# Side-chain swaps in a minibinder against a cyanobacterial low-complexity protein

The binder covered a patch of loops at the C-terminal end of the target, a low-complexity protein from Cyanophyceae, possibly represented here by a single domain. This surface mixes hydrophobic side chains with small polar ones and accessible backbone groups.

Target sequence: MDAKEFLQIYRTGRKVFSNAALVGVDLQAIDLHKVDFSHALMSKANLANAKLCRANLTGADLSYANLNSADLHRANLRHANLKGADLRKADLRGADLRGANLSWANLQEALFDGAQMTNANLYNAKT

Starting binder sequence: SGNPMFYYVYSQVESYEKEGIEPAEEELETFVNMMILVAEDLIEKNPKKASALLKKLEEALKKKLTLKKVKKLADELKKIIKS

Modelled complex:
């Protein structure tokens, strides 16, 4: 599914895209609040400046995704794969990151107030 | 510049201390791992103190963690950041 196809469906009001194949999709600056991307394949996706507040990203593959300045406030990222993701300036306040793989992620200037971080893998993450 | 990861850890540890709550060892381990990342970033600015604290943080992971021990380590790191 490419970005054009996704947006056509999303704009009809569909919010559930669990297990969707969205590898390398460009959704930068899109309002995706409360979208269900649980277990979606989103490696290398461009989500820079996307509004993902309260999104369900449980178990999603976001490896090497661009999440620079994304709004992930109160997002569910439990067990998400964020390996090598660019999270610079991301808003992770109140996000649930328990068991997430943040190895090699760039977390510089990300906001964490109220985040749940227990058992997150932070190997070689950058702060 | 402030390090948001350090502010997060320090505020969590202070909150547990104020409330008299002993968090699970897994959460304390996560705090220590986050402080290791912060200390590694400080090596260029303050190599002697940051390297000494990094060694303490790594040794702490080999033993049972308590909130009291983690708070002492967080206080040491705060001093290096402010220096």
């Amino acid at each position: 599914m490419d970005a054009k196809e996704f947006l056509q469906i999303y704009r009809t009001g569909r919010k559930v895209f669990s297990n969707a194949a969205l590898v390398g999709v460009d959704l930068q600056a899109i309002d995706l609040h409360k979208v269900d991307f649980s277990h979606a394949l989103m490696s290398k996706a461009n989500l820079a400046n996307a509004k993902l507040c309260r999104a369900n990203l449980t178990g999603a593959d976001l490896s090497y995704a661009n999440l620079n300045s994304a709004d992930l406030h109160r997002a569910n990222l439990r067990h998400a794969n964020l390996k090598g993701a660019d999270l610079r300036k991301a808003d992770l306040r109140g996000a649930d990151l328990r068991g997430a793989n943040l190895s090699w992620a760039n977390l510089q200037e990300a906001l964490f107030d109220g985040a749940q971080m227990t058992n997150a893998n932070l190997y070689n993450a950058k702060t | 510049s402030g390090n948001p990861m350090f502010y997060y850890v320090y505020s969590q540890v202070e909150s547990y201390e104020k409330e008299g709550i002993e968090p699970a060892e897994e959460e304390l381990e996560t705090f220590v791992n986050m402080m290791i990342l912060v200390a590694e970033d400080l090596i260029e600015k303050n190599p002697k103190k940051a390297s000494a604290l990094l060694k303490k943080l790594e040794e702490a992971l080999k033993k049972k963690l308590t909130l009291k021990k983690v708070k002492k380590l967080a206080d040491e790191l705060k001093k290096i950041i402010k220096s």

The binder was 83 residues long, and every residue numbered above 100 below belongs to the target. Initially, binder Met5 and Tyr8 on helix 1 met target Phe112, while Tyr8 and the helix 2 residues Thr30 and Met34 lay against target Met117. All structures and effects on binding were computed, as judgements of a modelled interface, and none was measured. Each variant was built on and compared with the baseline, the best design up to that point.

## 1. Tyr8Trp + Glu26Trp + Leu37Phe

Binder Tyr8 lay against target Phe112, Ala115 and Met117 and hydrogen-bonded to the Ala115 backbone. Glu26 grazed Thr118 and Asn119, and Leu37 grazed Leu122, Ala125 and Thr127. Predicted binding was reduced, and the starting design remained the baseline. The variant could not be placed reliably, perhaps because the larger aromatic side chains crowded the interface.

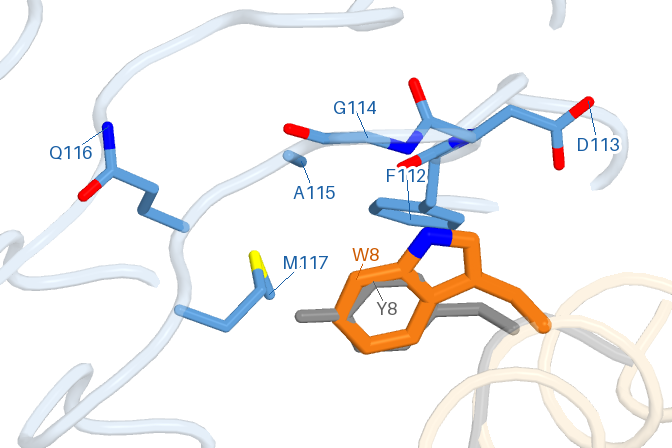
Tyr8Trp laid onto the earlier design's pose near target Phe112, Ala115 and Met117, with the old side chain gray, the new one orange and target residues blue. Throughout, dashed lines are the polar contacts of just the one model drawn; the text follows the consensus of the predictions, so the two can differ.

## 2. Tyr8Phe + Glu27Ala + Met34Asn

Besides Tyr8, these swaps replaced Glu27, which brushed target Thr118, and Met34, which rested on Met117. The combination was predicted to diminish binding and was dropped. No dependable complex emerged. Phenylalanine lacks the hydroxyl available for bonding to Ala115, and asparagine is a poor partner for methionine, so either loss could have mattered.

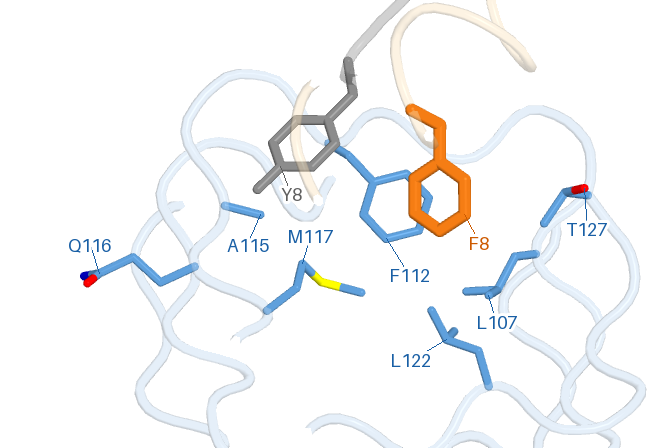
Tyr8Phe with target Phe112, Ala115 and Met117.

## 3. Pro4Ser + Glu25Gln

Binder Pro4 made only glancing contact with target Ala110 and Phe112, and Glu25 had no persistent partner. Predicted binding fell, so neither swap was kept. The binding mode became uncertain, which such sparse contacts did not explain. Proline may have helped define the start of helix 1.

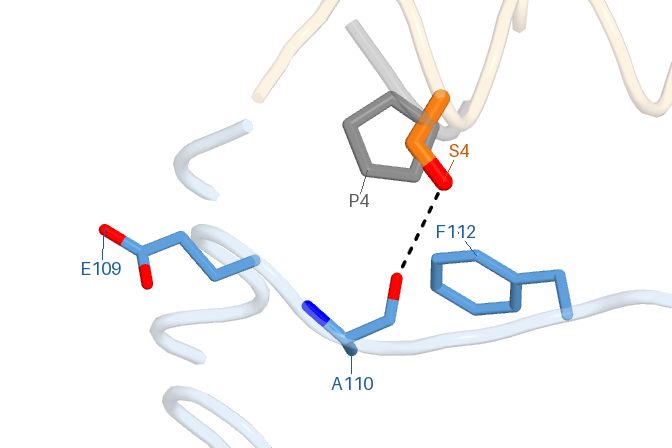
Pro4Ser beside target Glu109, Ala110 and Phe112.

## 4. Met5Ala + Glu27Asp

Binder Met5 sat against target Phe112 and Thr127, while Glu27 only skimmed Thr118. The pair reduced predicted binding and was set aside. Its position on the target was unresolved. Trimming methionine to a methyl group plausibly removed hydrophobic contact, although that swap was not tested alone.

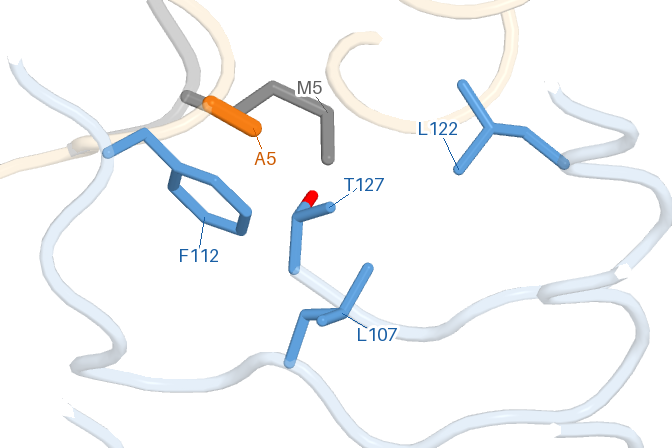
Met5Ala facing target Leu107, Phe112, Leu122 and Thr127.

## 5. Pro4Gly + Glu27Asp + Asp41Gly

All three original residues touched the target lightly: Pro4 at Ala110 and Phe112, Glu27 at Thr118, and Asp41 at Thr127. Binding was predicted to diminish, and the baseline stood. The variant found no well-defined placement. Glycine makes a backbone more flexible, so both helices may have been loosened.

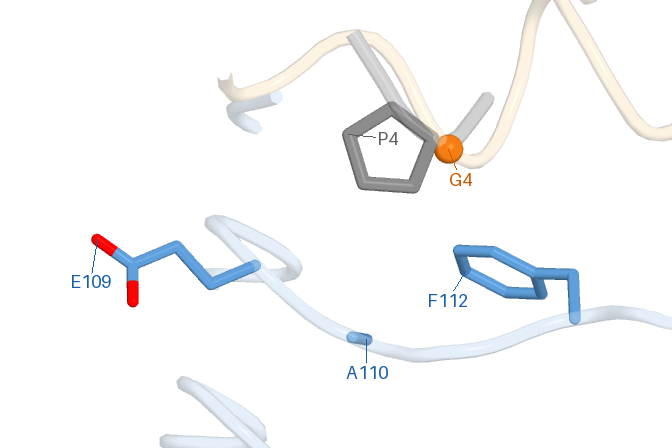
Pro4Gly near target Glu109, Ala110 and Phe112.

## 6. Glu27Asp + Leu37Val

Two helix 2 side chains were shortened: Glu27, which brushed target Thr118, and Leu37, which brushed Leu122, Ala125 and Thr127. Predicted binding was improved, and this variant became the baseline.

Asp27 hydrogen-bonded to Thr118, and Val37 settled against Ala125, Lys126 and Thr127. Elsewhere, binder Met5 gained contact with Leu107, and Val38 with Thr127. The shorter side chains probably let helix 2 sit closer. Neither swap could be credited alone, but variants 4 and 5 showed that Asp27 was not enough in every setting.

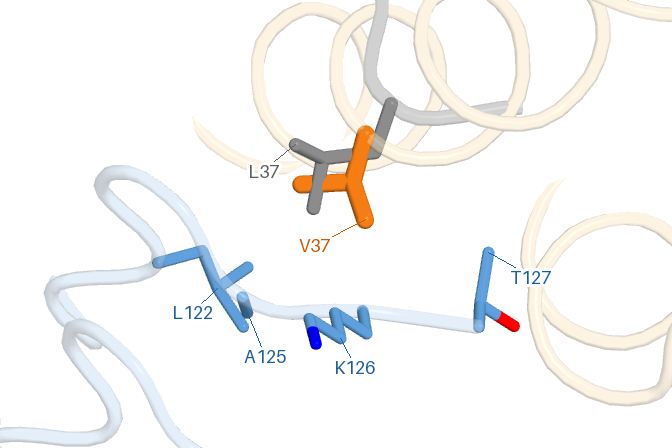
Leu37Val with target Leu122, Ala125, Lys126 and Thr127.

## 7. Asn3Ile + Pro4Ile + Met5Tyr

In the new baseline, binder Asn3 hydrogen-bonded to target Thr127, Pro4 leaned on Glu109, and Met5 contacted Leu107, Phe112 and Thr127. Predicted binding was greatly reduced, and the swaps were discarded. No trustworthy pose remained. Isoleucine has no side-chain group for hydrogen bonding, and a rigid tyrosine ring may not have fitted where flexible methionine did.

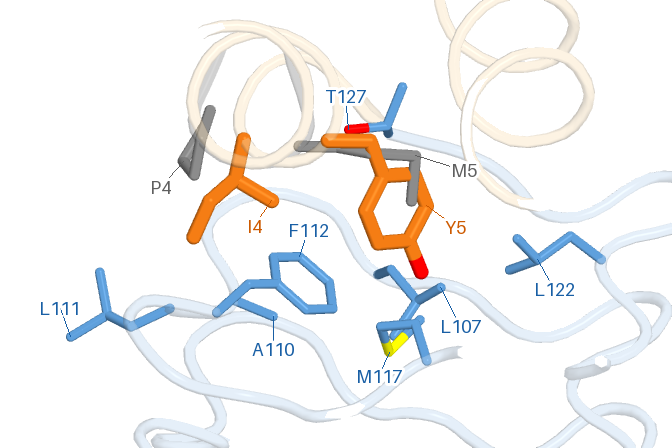
Pro4Ile and Met5Tyr laid onto the earlier design's pose near target Leu107, Ala110, Phe112 and Thr127.

## 8. Glu26Arg + Asp27Ala + Thr30Gln

Binder Glu26 grazed target Thr118 and Asn119, and Asp27 bonded to Thr118. Thr30 lay against Met117 and Thr118 and hydrogen-bonded to the Asn119 backbone. A large drop in predicted binding left the baseline in place. The complex could not be modelled with confidence. Alanine could not keep the Thr118 bond, and the longer arginine and glutamine may have obstructed close approach.

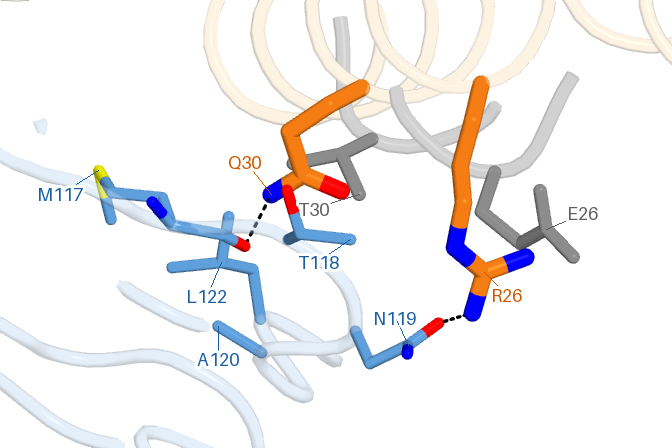
Thr30Gln and Glu26Arg near target Met117, Thr118 and Asn119.

## 9. Thr30Val

This swap exchanged the hydroxyl of binder Thr30 for a methyl group, at a position that touched target Met117 and Thr118 and bonded to the Asn119 backbone. It was predicted to diminish binding and was not adopted. The variant lacked a reliable placement, suggesting that this baseline depended on the hydrogen bond, which a valine side chain cannot form.

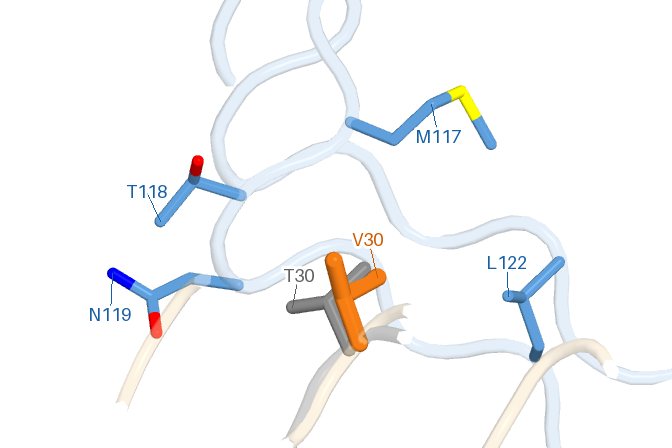
Thr30Val beside target Met117, Thr118 and Asn119.

## 10. Tyr7Arg + Asn33Gln + Leu42Ala

None of these binder residues, Tyr7 on helix 1 or Asn33 and Leu42 on helix 2, had a lasting contact with the target. Together the swaps were predicted to boost binding, and all three entered the baseline.

Arg7 lightly touched target Leu111 and Asp113, and Gln33 just reached Ala120, Asn121 and Leu122. Ala42 made no steady contact, and binder Tyr8 lost its packing against Ala115. A positive charge near Asp113 or the extra reach of glutamine may have helped, but these faint contacts did not clearly explain the gain.

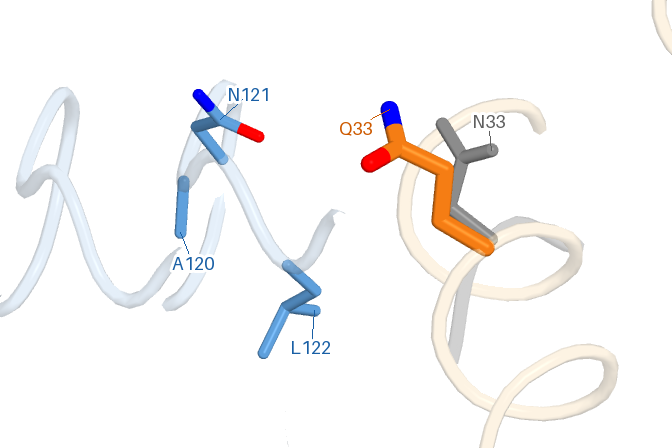
Asn33Gln near target Ala120, Asn121 and Leu122.

## 11. Tyr8Trp + Glu29Gln + Ala50Gly

Binder Tyr8 now rested on target Phe112 and Met117 and still bonded to the Ala115 backbone. Glu29 and Ala50 had no regular target partners. Predicted binding was sharply reduced, and the variant was rejected.

Trp8 nevertheless hydrogen-bonded to the backbone of Phe112 and Ala115 and lay against Phe112, Asp113, Ala115 and Met117. Gln29 and Gly50 made no steady contact. The richer contacts did not account for the outcome. The larger ring may have strained the fit, or glycine may have destabilized helix 3.

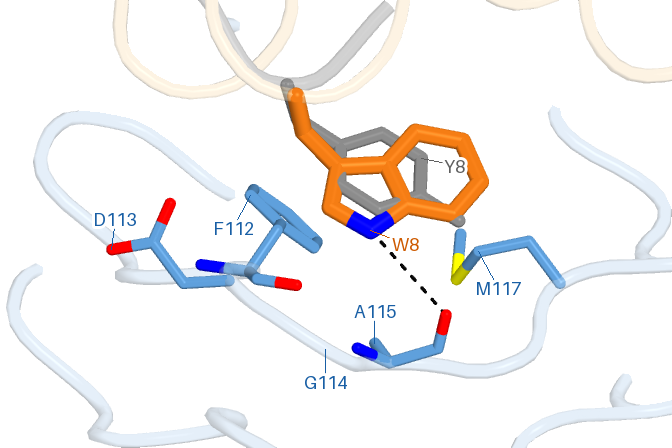
Tyr8Trp with target Phe112, Asp113, Ala115 and Met117.

## 12. Thr30Val

The swap from variant 9 was repeated on the current baseline, where binder Thr30 touched target Met117 and bonded to the Asn119 backbone. Predicted binding was improved, and Val30 was carried forward.

Valine kept the Met117 contact and gave up the Asn119 bond, while binder Gln33 gained a hydrogen bond to the Ala120 backbone. Only the swaps of variant 10 separated the two backgrounds. Gln33 probably supplied an alternative polar anchor that the shorter Asn33 could not, freeing position 30 to match Met117 with a fully hydrophobic side chain.

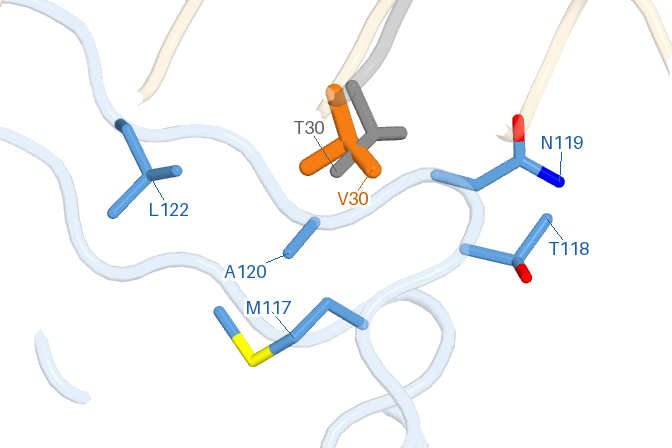
Thr30Val among target Met117, Thr118, Asn119 and Ala120.

## 13. Glu26Gln + Gln33Ala + Val38Gln

In this baseline, binder Glu26 leaned on target Asn119, and Val38 skimmed Thr127. Gln33 hydrogen-bonded to the backbone of Ala120 and Leu122 and also lay against Leu122. The swaps were predicted to diminish binding greatly, and none was retained. The pose became uncertain. That was consistent with Gln33 acting as an anchor, though the other swaps could have contributed.

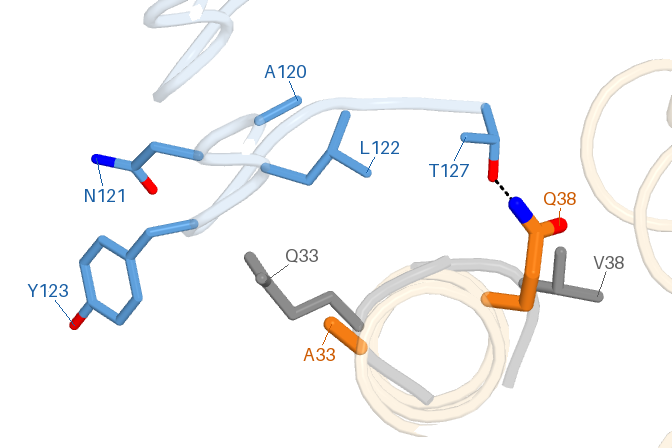
Gln33Ala and Val38Gln near target Ala120, Leu122 and Thr127.

## 14. Phe6Met + Val30Ala + Val37Ile

Binder Phe6 had no stable target contact, Val30 rested on Met117, and Val37 fitted against Ala125, Lys126 and Thr127. Predicted binding fell steeply, so the baseline was kept. No convincing complex was obtained. Alanine may have covered Met117 too poorly, while isoleucine may have been too large for position 37.

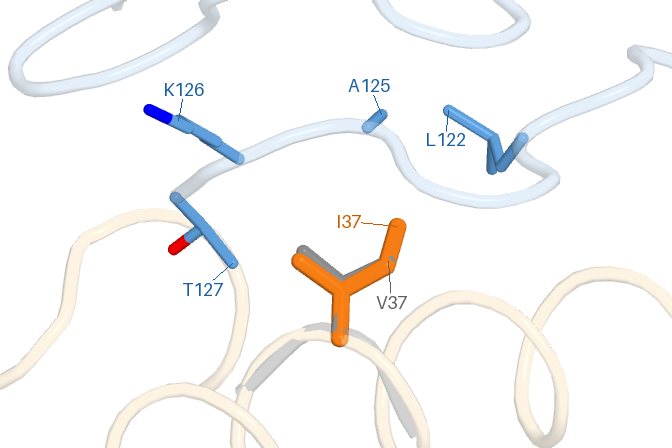
Val37Ile with target Leu122, Ala125, Lys126 and Thr127.

## 15. Pro4Ser + Asp27Glu + Gln33Phe

Binder Pro4 grazed target Glu109 and Ala110, Asp27 bonded to Thr118, and Gln33 bonded to the Ala120 and Leu122 backbone. The result was a large reduction in predicted binding, and the variant was dropped. It could not be positioned dependably. Phenylalanine cannot replace glutamine's hydrogen bonds, and glutamate at position 27 had earlier only brushed Thr118.

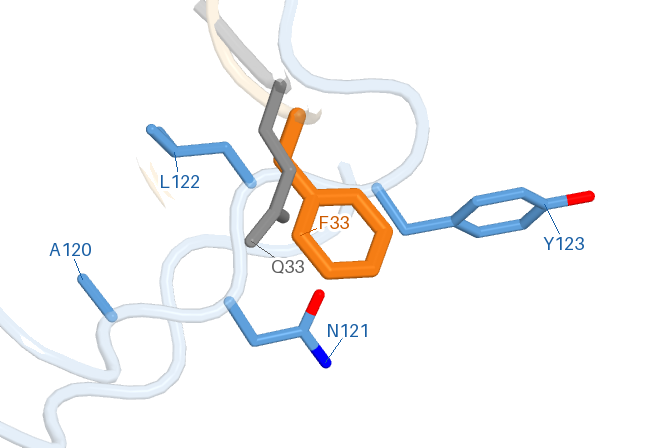
Gln33Phe beside target Ala120, Asn121, Leu122 and Tyr123.

## 16. Met5Tyr + Glu26Ile

Binder Met5 lay against target Leu107, Phe112 and Thr127, and Glu26 against Asn119. Predicted binding was much reduced, and the baseline held. The binding mode was unresolved. As in variant 7, tyrosine may have been too bulky at position 5, and isoleucine was probably a poor neighbour for polar Asn119.

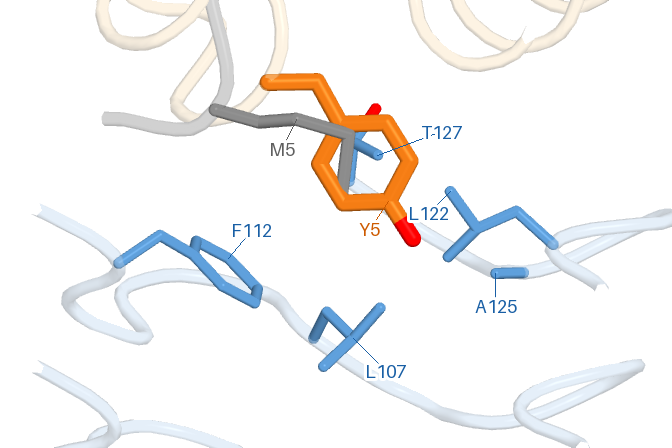
Met5Tyr facing target Leu107, Phe112, Leu122 and Thr127.

## The best design and what the target favored

Variant 12 was the best overall, carrying Tyr7Arg + Glu27Asp + Thr30Val + Asn33Gln + Leu37Val + Leu42Ala. Its interface was modelled with confidence, and its predicted binding was greatly improved over the start.

Final binder sequence: SGNPMFRYVYSQVESYEKEGIEPAEEDLEVFVQMMIVVAEDAIEKNPKKASALLKKLEEALKKKLTLKKVKKLADELKKIIKS

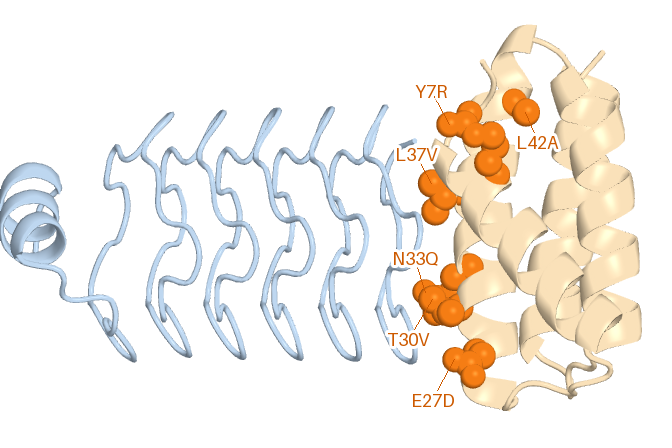
The whole final complex, with the target pale blue, the binder pale orange and side chains that differ from the start as orange spheres.

The predictions favored closely fitted cover for the target's hydrophobic patch. Flexible binder Met5 met Leu107 and Phe112, Tyr8 spanned Phe112 and Met117 while bonding to the Ala115 backbone, and Met34 bridged Met117 and Leu122. Compact valines suited position 30, against Met117, and position 37, against Ala125, Lys126 and Thr127.

Around that patch, the models favored polar side chains of the appropriate length: Asp27 bonding to target Thr118, Gln33 to the Ala120 and Leu122 backbone, and Asn3 to Thr127. Binder Glu26 and Asp41 rested on Asn119 and Thr127, respectively. Val30 was favored only in the background containing Gln33, which suggests keeping a backbone hydrogen bond until another can take its place.

The predictions disfavored variants that put new aromatic rings at positions 5, 8, 26, 33 or 37, trimmed Met5, Val30 or Gln33 to alanine, replaced Pro4, or added glycine to a helix. These swaps were all made in combination, so the cost of each remains an inference.